# Shaping a minibinder against chloramphenicol O-acetyltransferase

The target is a type A chloramphenicol O-acetyltransferase from Bacteroidota, a member of an enzyme family that inactivates the antibiotic by acetylating it.

Target sequence: MKKISFEDPHRRLHFDFFRNMDSPHFGITADVDITIFLDCVRRSPGLRFTPAIVYLITQTALEISPFCWRIRGEEVVAHDNLKPSFTVPTAASSVFSFCTVPYLQDPTDFHTLAEETIEAMKENPSFEDEPGADDYLFLSAFPWASFTSITHAMNHSPADSIPRITWGKYYKRDQKVFLPLGVQAHHALVDGSDIGRYYQLLEQKLKDSENIFDKFL

The binder is a helical miniprotein of 93 residues.

Starting sequence: SPEFDDEKAERLIMAVLAGEADEETLAEMQEMQARDEGWDQDPEINFMQEVDQMLPEQALALLYRKAADPGNSPRTRYRYASLYLQILYAVQR

Here is the predicted structure of the unmutated complex.
């Protein structure tokens, strides 16, 4: 973890302008092509949709520096790693809970840890969140609709700087399969071009799924 | 498209429903599914995402019922039975 200083006066002005807004968050919703990714999941006995998509979503965020930045009072810090925190069902209640799994670079290691953590959380949901931790990436599944737009409730006092990424119900069009994906972030940290690069890079990884998940094939 | 082997599929489905399937049965089913080039035209394509959002007990009960339903085609019942068995072995680990 290191401090980020905006030495460029224009970048500093951008930061100050948006951090002082009442509602500094913005979001983009677009589809990504998951045809190859979904075929890998379908054909592979050990590869599950949720751990696999969480891995790629998180890896993509780690490769785009502003997605790893967090506001701490008057400072901005950059994390070297992220902890995807995503929804799981629980036996203890009728509502979902969050399962938090640290990102591991090896996709097999991450998938194994995610499966173990999901099963533990389904059986014995715990009160987990570390007080003051902000190295999360908040993820959600919305499998009931192929949404074209989505927004999330965000804390505003102080404004939450943790990005939120939600995937919807995938659907087929013209022999391809598309996944709706909503990305919402703090505009003082993340610019529109950063989200544009996020979608491009994520789609590249999705199309490279046979190589990324080769040990599962 | 190449013909799906309905007779082999029904044999494998019956082994799963009778509780007689093992790891070799799972491997055979997955090899057969890997050769299924029409997967992207399956109206049940979204089920893989939905199953991950269920408790294992709920997923197993639903998948068993769908695999046993004669109103579903052999190919559709086969896909439910294969996923049922995958989850069953994952839970037993």
């Amino acid at each position: 973890m290191k401090k980020i200083s905006f030495e460029d006066p224009h970048r500093r002005l951008h930061f100050d302008f948006f951090r002082n807004m009442d509602s500094p968050h913005f979001g983009i919703t677009a589809d990504v092509d998951i045809t190859i990714f979904l075929d890998c999941v379908r054909r592979s006995p050990g590869l599950r949709f949720t751990p696999a998509i969480v891995y790629l979503i998180t890896q993509t965020a780690l490769e785009i520096s502003p997605f790893c930045w967090r506001i701490r009072g008057e400072e901005v810090v950059a994390h070297d790693n992220l902890k995807p925190s995503f929804t799981v069902p629980t036996a203890a209640s009728s509502v979902f809970s969050f399962c938090t799994v640290p990102y591991l670079q090896d996709p097999t290691d991450f998938h194994t840890l995610a499966e173990e953590t999901i099963e533990a959380m389904k059986e014995n949901p715990s009160f987990e969140d570390e007080p003051g931790a902000d190295d999360y990436l908040f993820l959600s599944a919305f499998p009931w609709a192929s949404f074209t737009s989505i927004t999330h409730a965000m804390n505003h006092s102080p404004a939450d700087s943790i990005p939120r990424i939600t995937w919807g119900k995938y659907y087929k069009r013209d022999q391809k399969v598309f996944l709706p994906l909503g990305v919402q972030a703090h505009h003082a940290l993340v610019d529109g071009s950063d989200i544009g690069r996020y979608y491009q890079l994520l789609e590249q990884k999705l199309k490279d799924s046979e190589n990324i998940f080769d040990k599962f094939l | 498209s190449p013909e799906f082997d309905d007779e082999k599929a029904e044999r494998l489905i019956m082994a799963v429903l009778a509780g007689e399937a093992d790891e070799e049965t799972l491997a055979e089913m997955q090899e057969m599914q890997a050769r299924d080039e029409g997967w992207d035209q399956d109206p049940e394509i979204n089920f893989m995402q939905e199953v991950d959002q269920m408790l294992p007990e709920q997923a197993l009960a639903l998948l068993y019922r769908k695999a046993a339903d004669p109103g579903n085609s052999p190919r559709t019942r086969y896909r439910y039975a294969s996923l049922y068995l995958q989850i069953l072995y994952a839970v037993q680990r």

The site on the target includes a helix bearing Leu38, Val41 and Arg42, the stretch from Pro45 to Thr50, and a segment around Tyr170 and Lys172. Target Thr90, Ala91 and Lys122 form a further patch.

The structures and outcomes described here are computed predictions, and no binding has been measured. Each candidate is built on the best design so far and compared with it. Substitutions always refer to the binder.

## 1. Asp40→Leu/Gln41→Asp

Both original loop residues only graze target Lys172, and Asp40 also brushes target Gln175. For this variant, the predicted interface is far better, and both substitutions are kept.

Leu40 rests against target Gln175 and hydrogen-bonds through its backbone to Lys172, while binder Asp41 lies loosely beside both. Added packing and a negative charge near the lysine may each help.

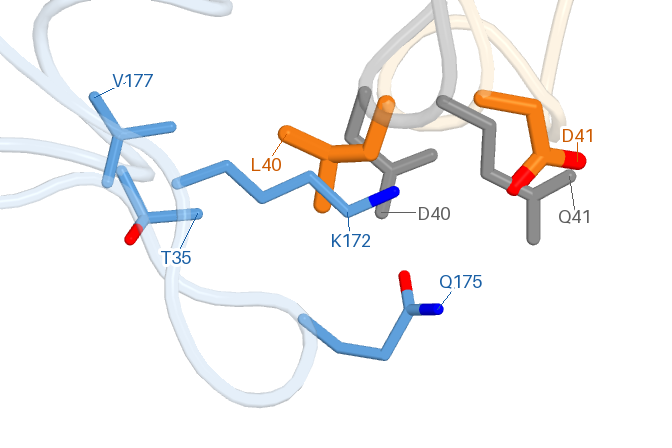
Asp40→Leu/Gln41→Asp near target Lys172 and Gln175, with old side chains gray, new ones orange and target residues blue. Only one of the repeated predictions is pictured each time, with dashes for its possible hydrogen bonds; a bond that most other predictions lack is treated as absent in the text.

## 2. Asp36→Arg/Trp39→Met

In the same loop, Asp36 skims target Arg42, while Trp39 lies against target Leu38, Asp39 and Arg42 and hydrogen-bonds to that aspartate. With these substitutions, predicted binding comes out far weaker.

No reliable placement of the binder emerges. Losing the broad indole ring and bringing positive charge toward target Arg42 are both plausible causes.

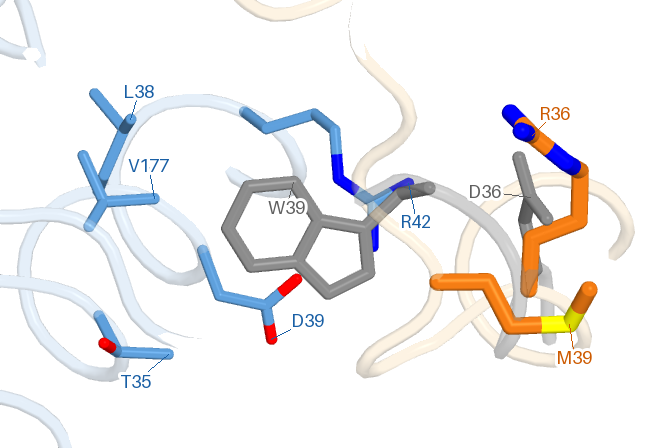
Asp36→Arg/Trp39→Met with target Leu38, Asp39 and Arg42.

## 3. Met48→Ile/Arg79→Asn

Met48, in helix 3, contacts target Leu38, Val41 and Arg42, and Arg79, in helix 5, just reaches that arginine. The pair is predicted to benefit binding and is carried forward.

Ile48 meets target Leu38, Arg42 and now Phe49, whereas Asn79 makes no lasting contact. A branched side chain may fit this hydrophobic patch better, and removing Arg79 may ease repulsion, but the effects cannot be separated.

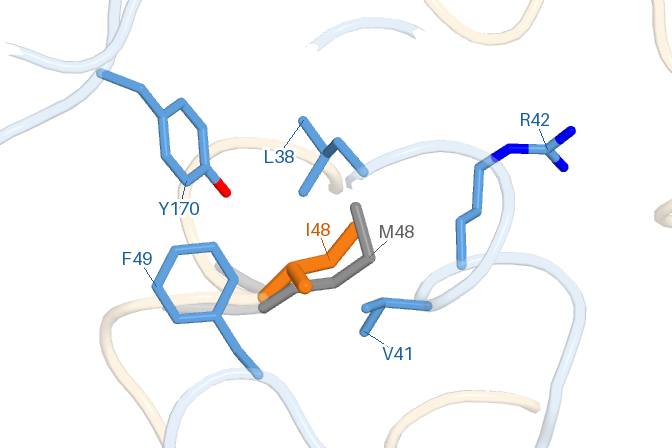
Met48→Ile among target Leu38, Val41, Arg42 and Phe49.

## 4. Leu40→Tyr/Gln86→Leu

Leu40 engages target Lys172 and Gln175. Gln86, in helix 5, touches target Pro45 and Arg48 and hydrogen-bonds to the backbone of Ser44 and Leu47. For this variant, the modelled interface is far worse.

Tyr40 retains only target Gln175, and Leu86 only target Pro45. Hydrogen bonds disappear at both positions, which probably contributes, since a leucine side chain cannot replace an amide as a donor.

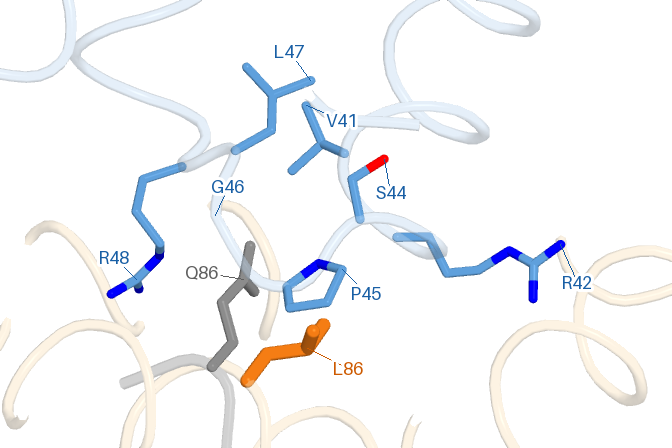
Gln86→Leu beside target Ser44, Pro45, Leu47 and Arg48.

## 5. Ile48→Lys

Ile48 sits against target Leu38, Arg42 and Phe49. With lysine, computed binding comes out weaker than for the best design so far.

Lys48 touches target Val41 and Arg42 but leaves Leu38 and Phe49. This single substitution suggests that the position needs nonpolar packing and is poorly served by a positive charge beside an arginine.

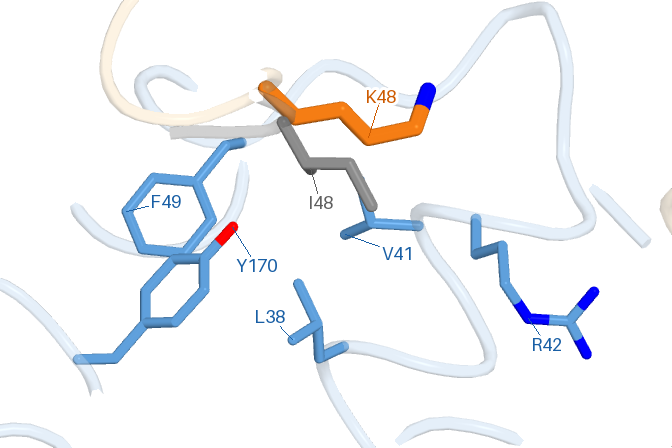
Ile48→Lys among target Leu38, Val41, Arg42 and Phe49.

## 6. Gln53→Tyr/Gln86→Arg

Gln53, in helix 3, rests on target Ala141 and Pro143, while Gln86 bonds to the target backbone around Pro45. For predicted binding, the pair is inconsequential, and it is not kept.

Tyr53 has the same partners as before. Arg86 hydrogen-bonds to the backbone of target Val41, Arg42, Ser44 and Leu47, so another donor apparently can stand in for glutamine.

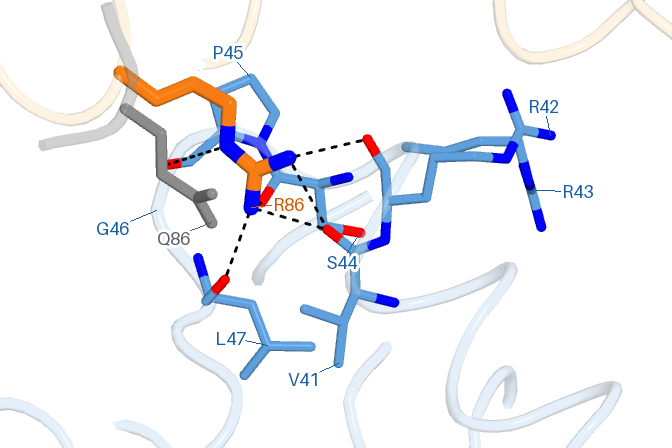
Gln86→Arg beside target Val41, Arg42, Ser44 and Leu47.

## 7. Gln49→Phe/Val51→Glu

In helix 3, Gln49 lies against target Phe49 and Tyr170 and forms hydrogen bonds with Gly168 and Tyr170. Binder Val51 grazes target Arg48. For this variant, the predicted interface is far worse.

The complex has no dependable arrangement from which to read contacts. Phenylalanine cannot supply glutamine's bond to the target Gly168 backbone, a possible cause, although the new glutamate may share responsibility.

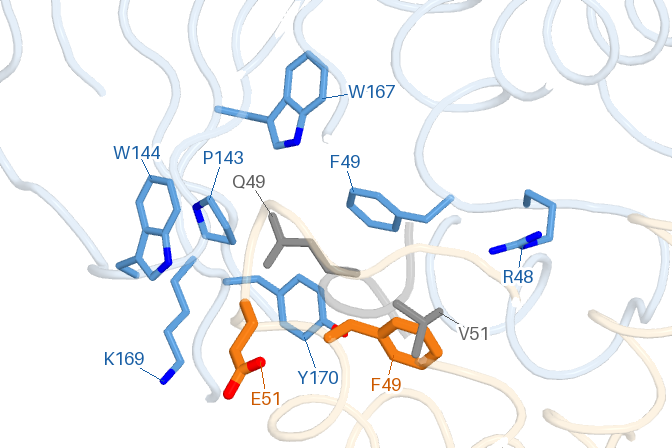
Gln49→Phe/Val51→Glu laid onto the earlier design's pose, near target Arg48, Phe49 and Tyr170.

## 8. Gln53→Tyr

Gln53, which contacts target Ala141 and Pro143, now changes alone. With tyrosine, predicted binding comes out about equal, and glutamine stays.

The ring meets the same two residues, so extra bulk seems to offer little. The result also implies that Gln86→Arg is roughly neutral in candidate 6.

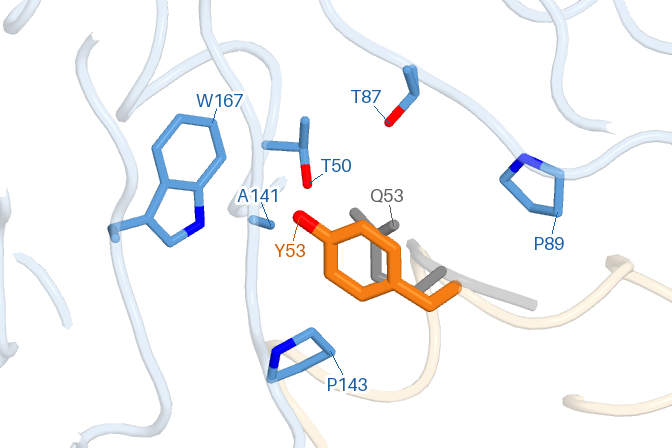
Gln53→Tyr beside target Ala141 and Pro143.

## 9. Trp39→Phe/Ala90→Arg

Trp39 covers target Thr35, Leu38, Asp39 and Arg42, while Ala90, in helix 5, scarcely reaches target Arg48 and Glu115. These substitutions are predicted to harm binding.

Phe39 keeps only target Asp39 and Arg42, and Arg90 presses against the like-charged target Arg48. As in candidate 2, a smaller residue at 39 accompanies possible repulsion, so either could be responsible.

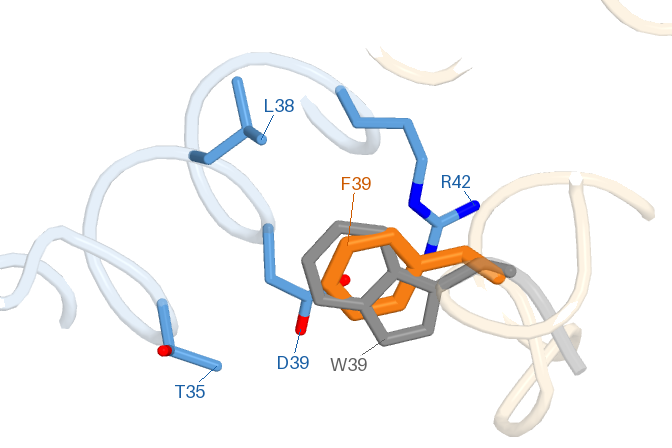
Trp39→Phe with target Thr35, Leu38, Asp39 and Arg42.

## 10. Glu44→Ala

Glu44, in helix 3, makes only glancing contact with target Arg42. For the alanine variant, the computed interface is better, and it becomes the best design so far.

Ala44 has no persistent partner, so the contacts do not explain the gain. Alanine's strong preference for helices is one possible reason.

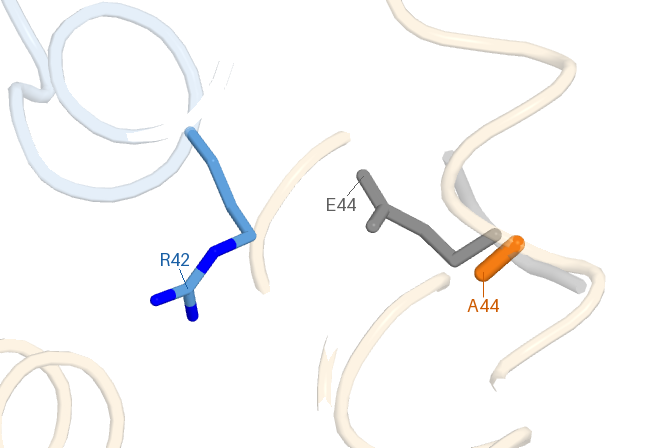
Glu44→Ala near target Arg42.

## 11. Phe47→Val/Ile48→Thr

Phe47, in helix 3, brushes target Tyr170, and Ile48 now contacts target Leu38, Val41, Arg42 and Phe49. With both replaced, predicted binding comes out far weaker.

Thr48 holds only target Leu38, and Val47 has no stable contact. Threonine is probably too small and polar for the patch, though losing the neighboring ring may also matter.

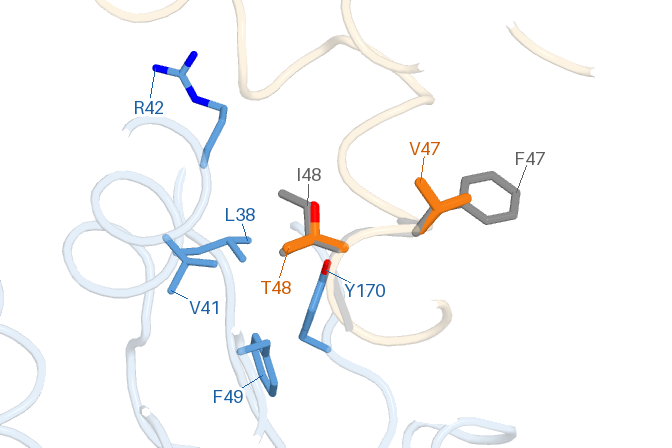
Phe47→Val/Ile48→Thr near target Leu38, Phe49 and Tyr170.

## 12. Asp52→Trp/Leu55→Met

Asp52, in helix 3, forms a salt bridge with target Arg48 and hydrogen bonds with the Phe49 and Thr50 backbone and the Thr50 hydroxyl. Binder Leu55, in the following loop, touches target Thr90, Ala91 and Lys122. For binding, the pair is predicted to be harmful.

Trp52 leans on target Arg48 without that polar network, and Met55 keeps only target Ala91. A compact carboxylate suits backbone NH groups, so its loss is a likely cause, alongside the reduced packing.

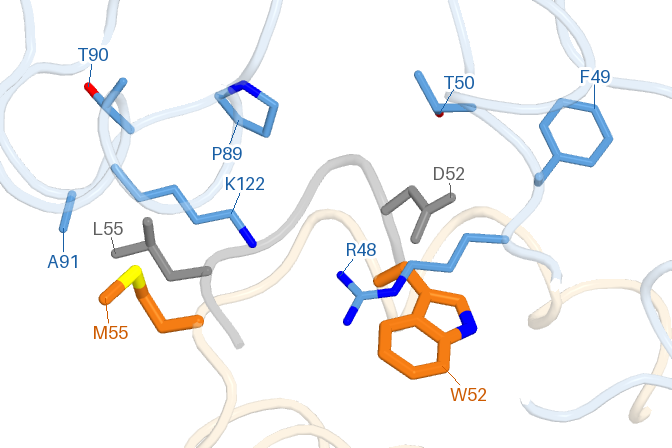
Asp52→Trp/Leu55→Met with target Arg48, Thr50, Ala91 and Lys122.

## 13. Leu26→Phe/Ala90→Leu

Leu26, in helix 2, rests on target Pro45, and Ala90 lies at the fringe of target Arg48. For this variant, predicted binding is essentially unchanged, and neither substitution is kept.

Phe26 still meets the proline, and Leu90 reaches the arginine, suggesting room for larger nonpolar groups. Binder Ile48 loses target Phe49, so that contact alone seems not to be decisive.

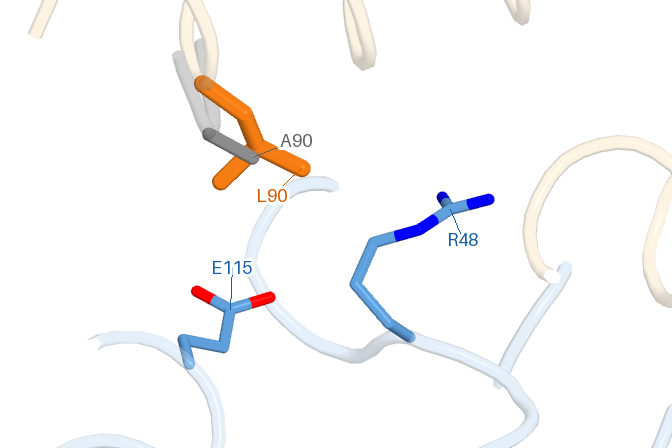
Ala90→Leu near target Arg48 and Glu115.

## 14. Gln33→Arg/Ala34→Arg

In helix 2, Gln33 hydrogen-bonds to target Arg42 and contacts Arg43, which binder Ala34 only skims. With both arginines, modelled binding comes out about equal, and the design stays as it is.

Arg33 preserves the bonds involving backbone atoms despite the like charge of target Arg42, and Arg34 lies against target Arg43. Water may screen the added charges here.

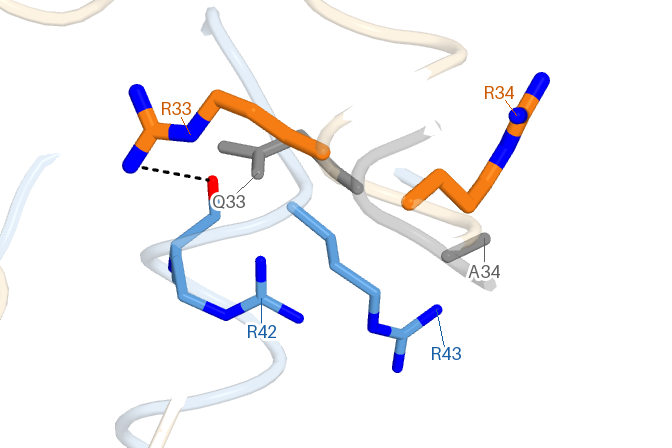
Gln33→Arg/Ala34→Arg beside target Arg42 and Arg43.

## 15. Asn46→Leu/Ile48→Trp

Asn46, in helix 3, grazes target Tyr170, while Ile48 occupies the hydrophobic patch. These substitutions are predicted to impair binding.

Leu46 settles against the tyrosine, but Trp48 touches only target Val41 and Arg42, losing Leu38 and Phe49. The indole may be too bulky to sit where isoleucine does, although this pair does not isolate it.

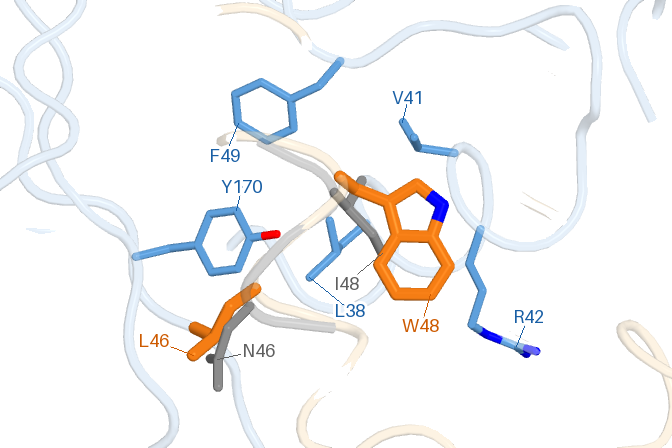
Asn46→Leu/Ile48→Trp among target Leu38, Arg42, Phe49 and Tyr170.

## 16. Met54→Val

Loop residue Met54 hydrogen-bonds through its backbone to target Lys122. For the valine variant, the predicted interface is about as good, and methionine stays.

Val54 lacks that bond and merely brushes target Pro89, which suggests that this position contributes little.

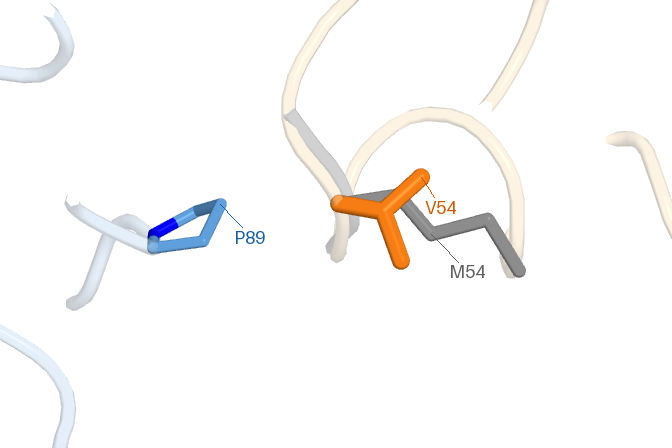
Met54→Val near target Pro89.

## 17. Leu40→Ala/Leu55→Pro

Leu40 lies against target Lys172 and Gln175, and Leu55 against target Thr90, Ala91 and Lys122. With both replaced, computed binding comes out weaker.

Ala40 hardly reaches the target, and Pro55 makes no sustained contact. Lost packing in either loop could account for the result, and proline also restricts the backbone.

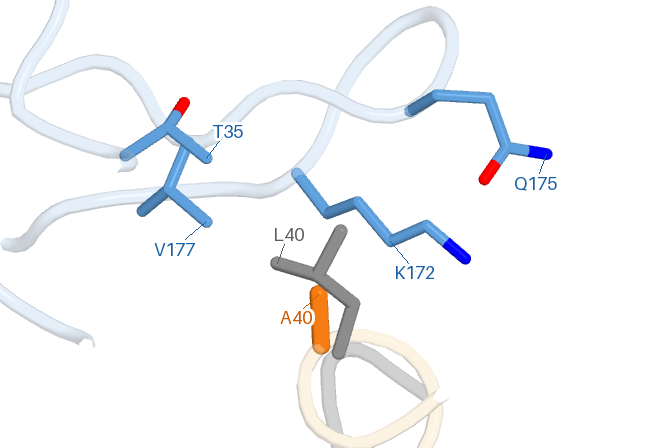
Leu40→Ala near target Lys172, Gln175 and Val177.

## 18. Ala34→Tyr/Leu55→Tyr

Ala34 just reaches target Arg43, while Leu55 covers target Thr90, Ala91 and Lys122. For binding, the two tyrosines are predicted to be detrimental.

Tyr34 rests on the arginine, and Tyr55 retains the leucine's partners. The contacts leave the decline unexplained, a reminder that touching the same residues need not mean fitting equally well.

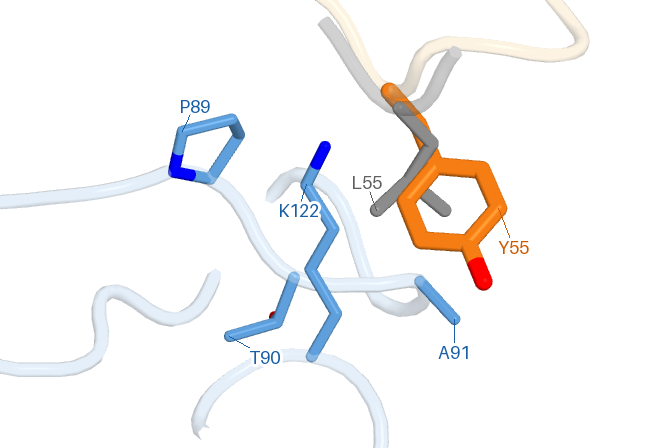
Leu55→Tyr beside target Thr90, Ala91 and Lys122.

## What the target wants from a binder

Candidate 10 is the best design overall, with predicted binding far better than at the start and a confidently modelled interface. It carries Asp40→Leu/Gln41→Asp/Glu44→Ala/Met48→Ile/Arg79→Asn.

Final sequence: SPEFDDEKAERLIMAVLAGEADEETLAEMQEMQARDEGWLDDPAINFIQEVDQMLPEQALALLYRKAADPGNSPRTRYNYASLYLQILYAVQR

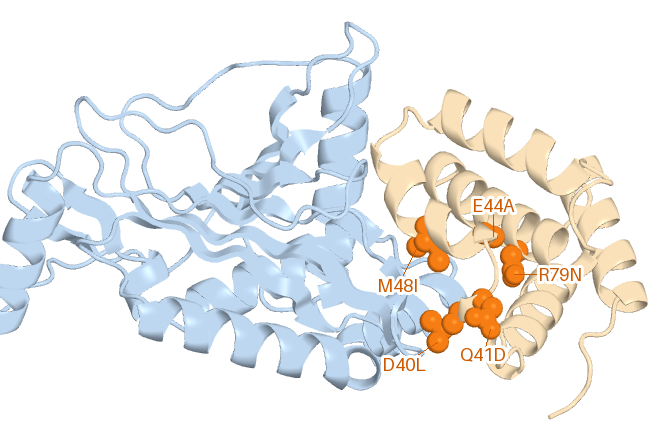
The final complex, with the target pale blue, the binder pale orange and side chains that differ from the start as orange spheres.

The predictions favor a medium-sized, branched hydrophobic residue at binder position 48, against target Leu38, Val41 and Phe49, and a broad tryptophan at binder position 39 along the same target helix. They also favor leucines at binder positions 40 and 55, with Asp41 forming a salt bridge to target Lys172 in the final model.

The favored polar groups mostly address the target's backbone: glutamine at binder position 49, aspartate at 52, and a donor such as glutamine or arginine at 86. Alanine is preferred to glutamate at 44, while positions 26, 33, 53 and 54 tolerate the alternatives tried.

The predictions disfavor lysine at 48. Less certainly, because the evidence comes from paired substitutions, they disfavor small polar or very bulky residues there, smaller side chains at 39, replacing either loop leucine, and removing the hydrogen-bonding groups at 49, 52 or 86. Arginine at 36 or 90, close to the target's own arginines, is also best avoided.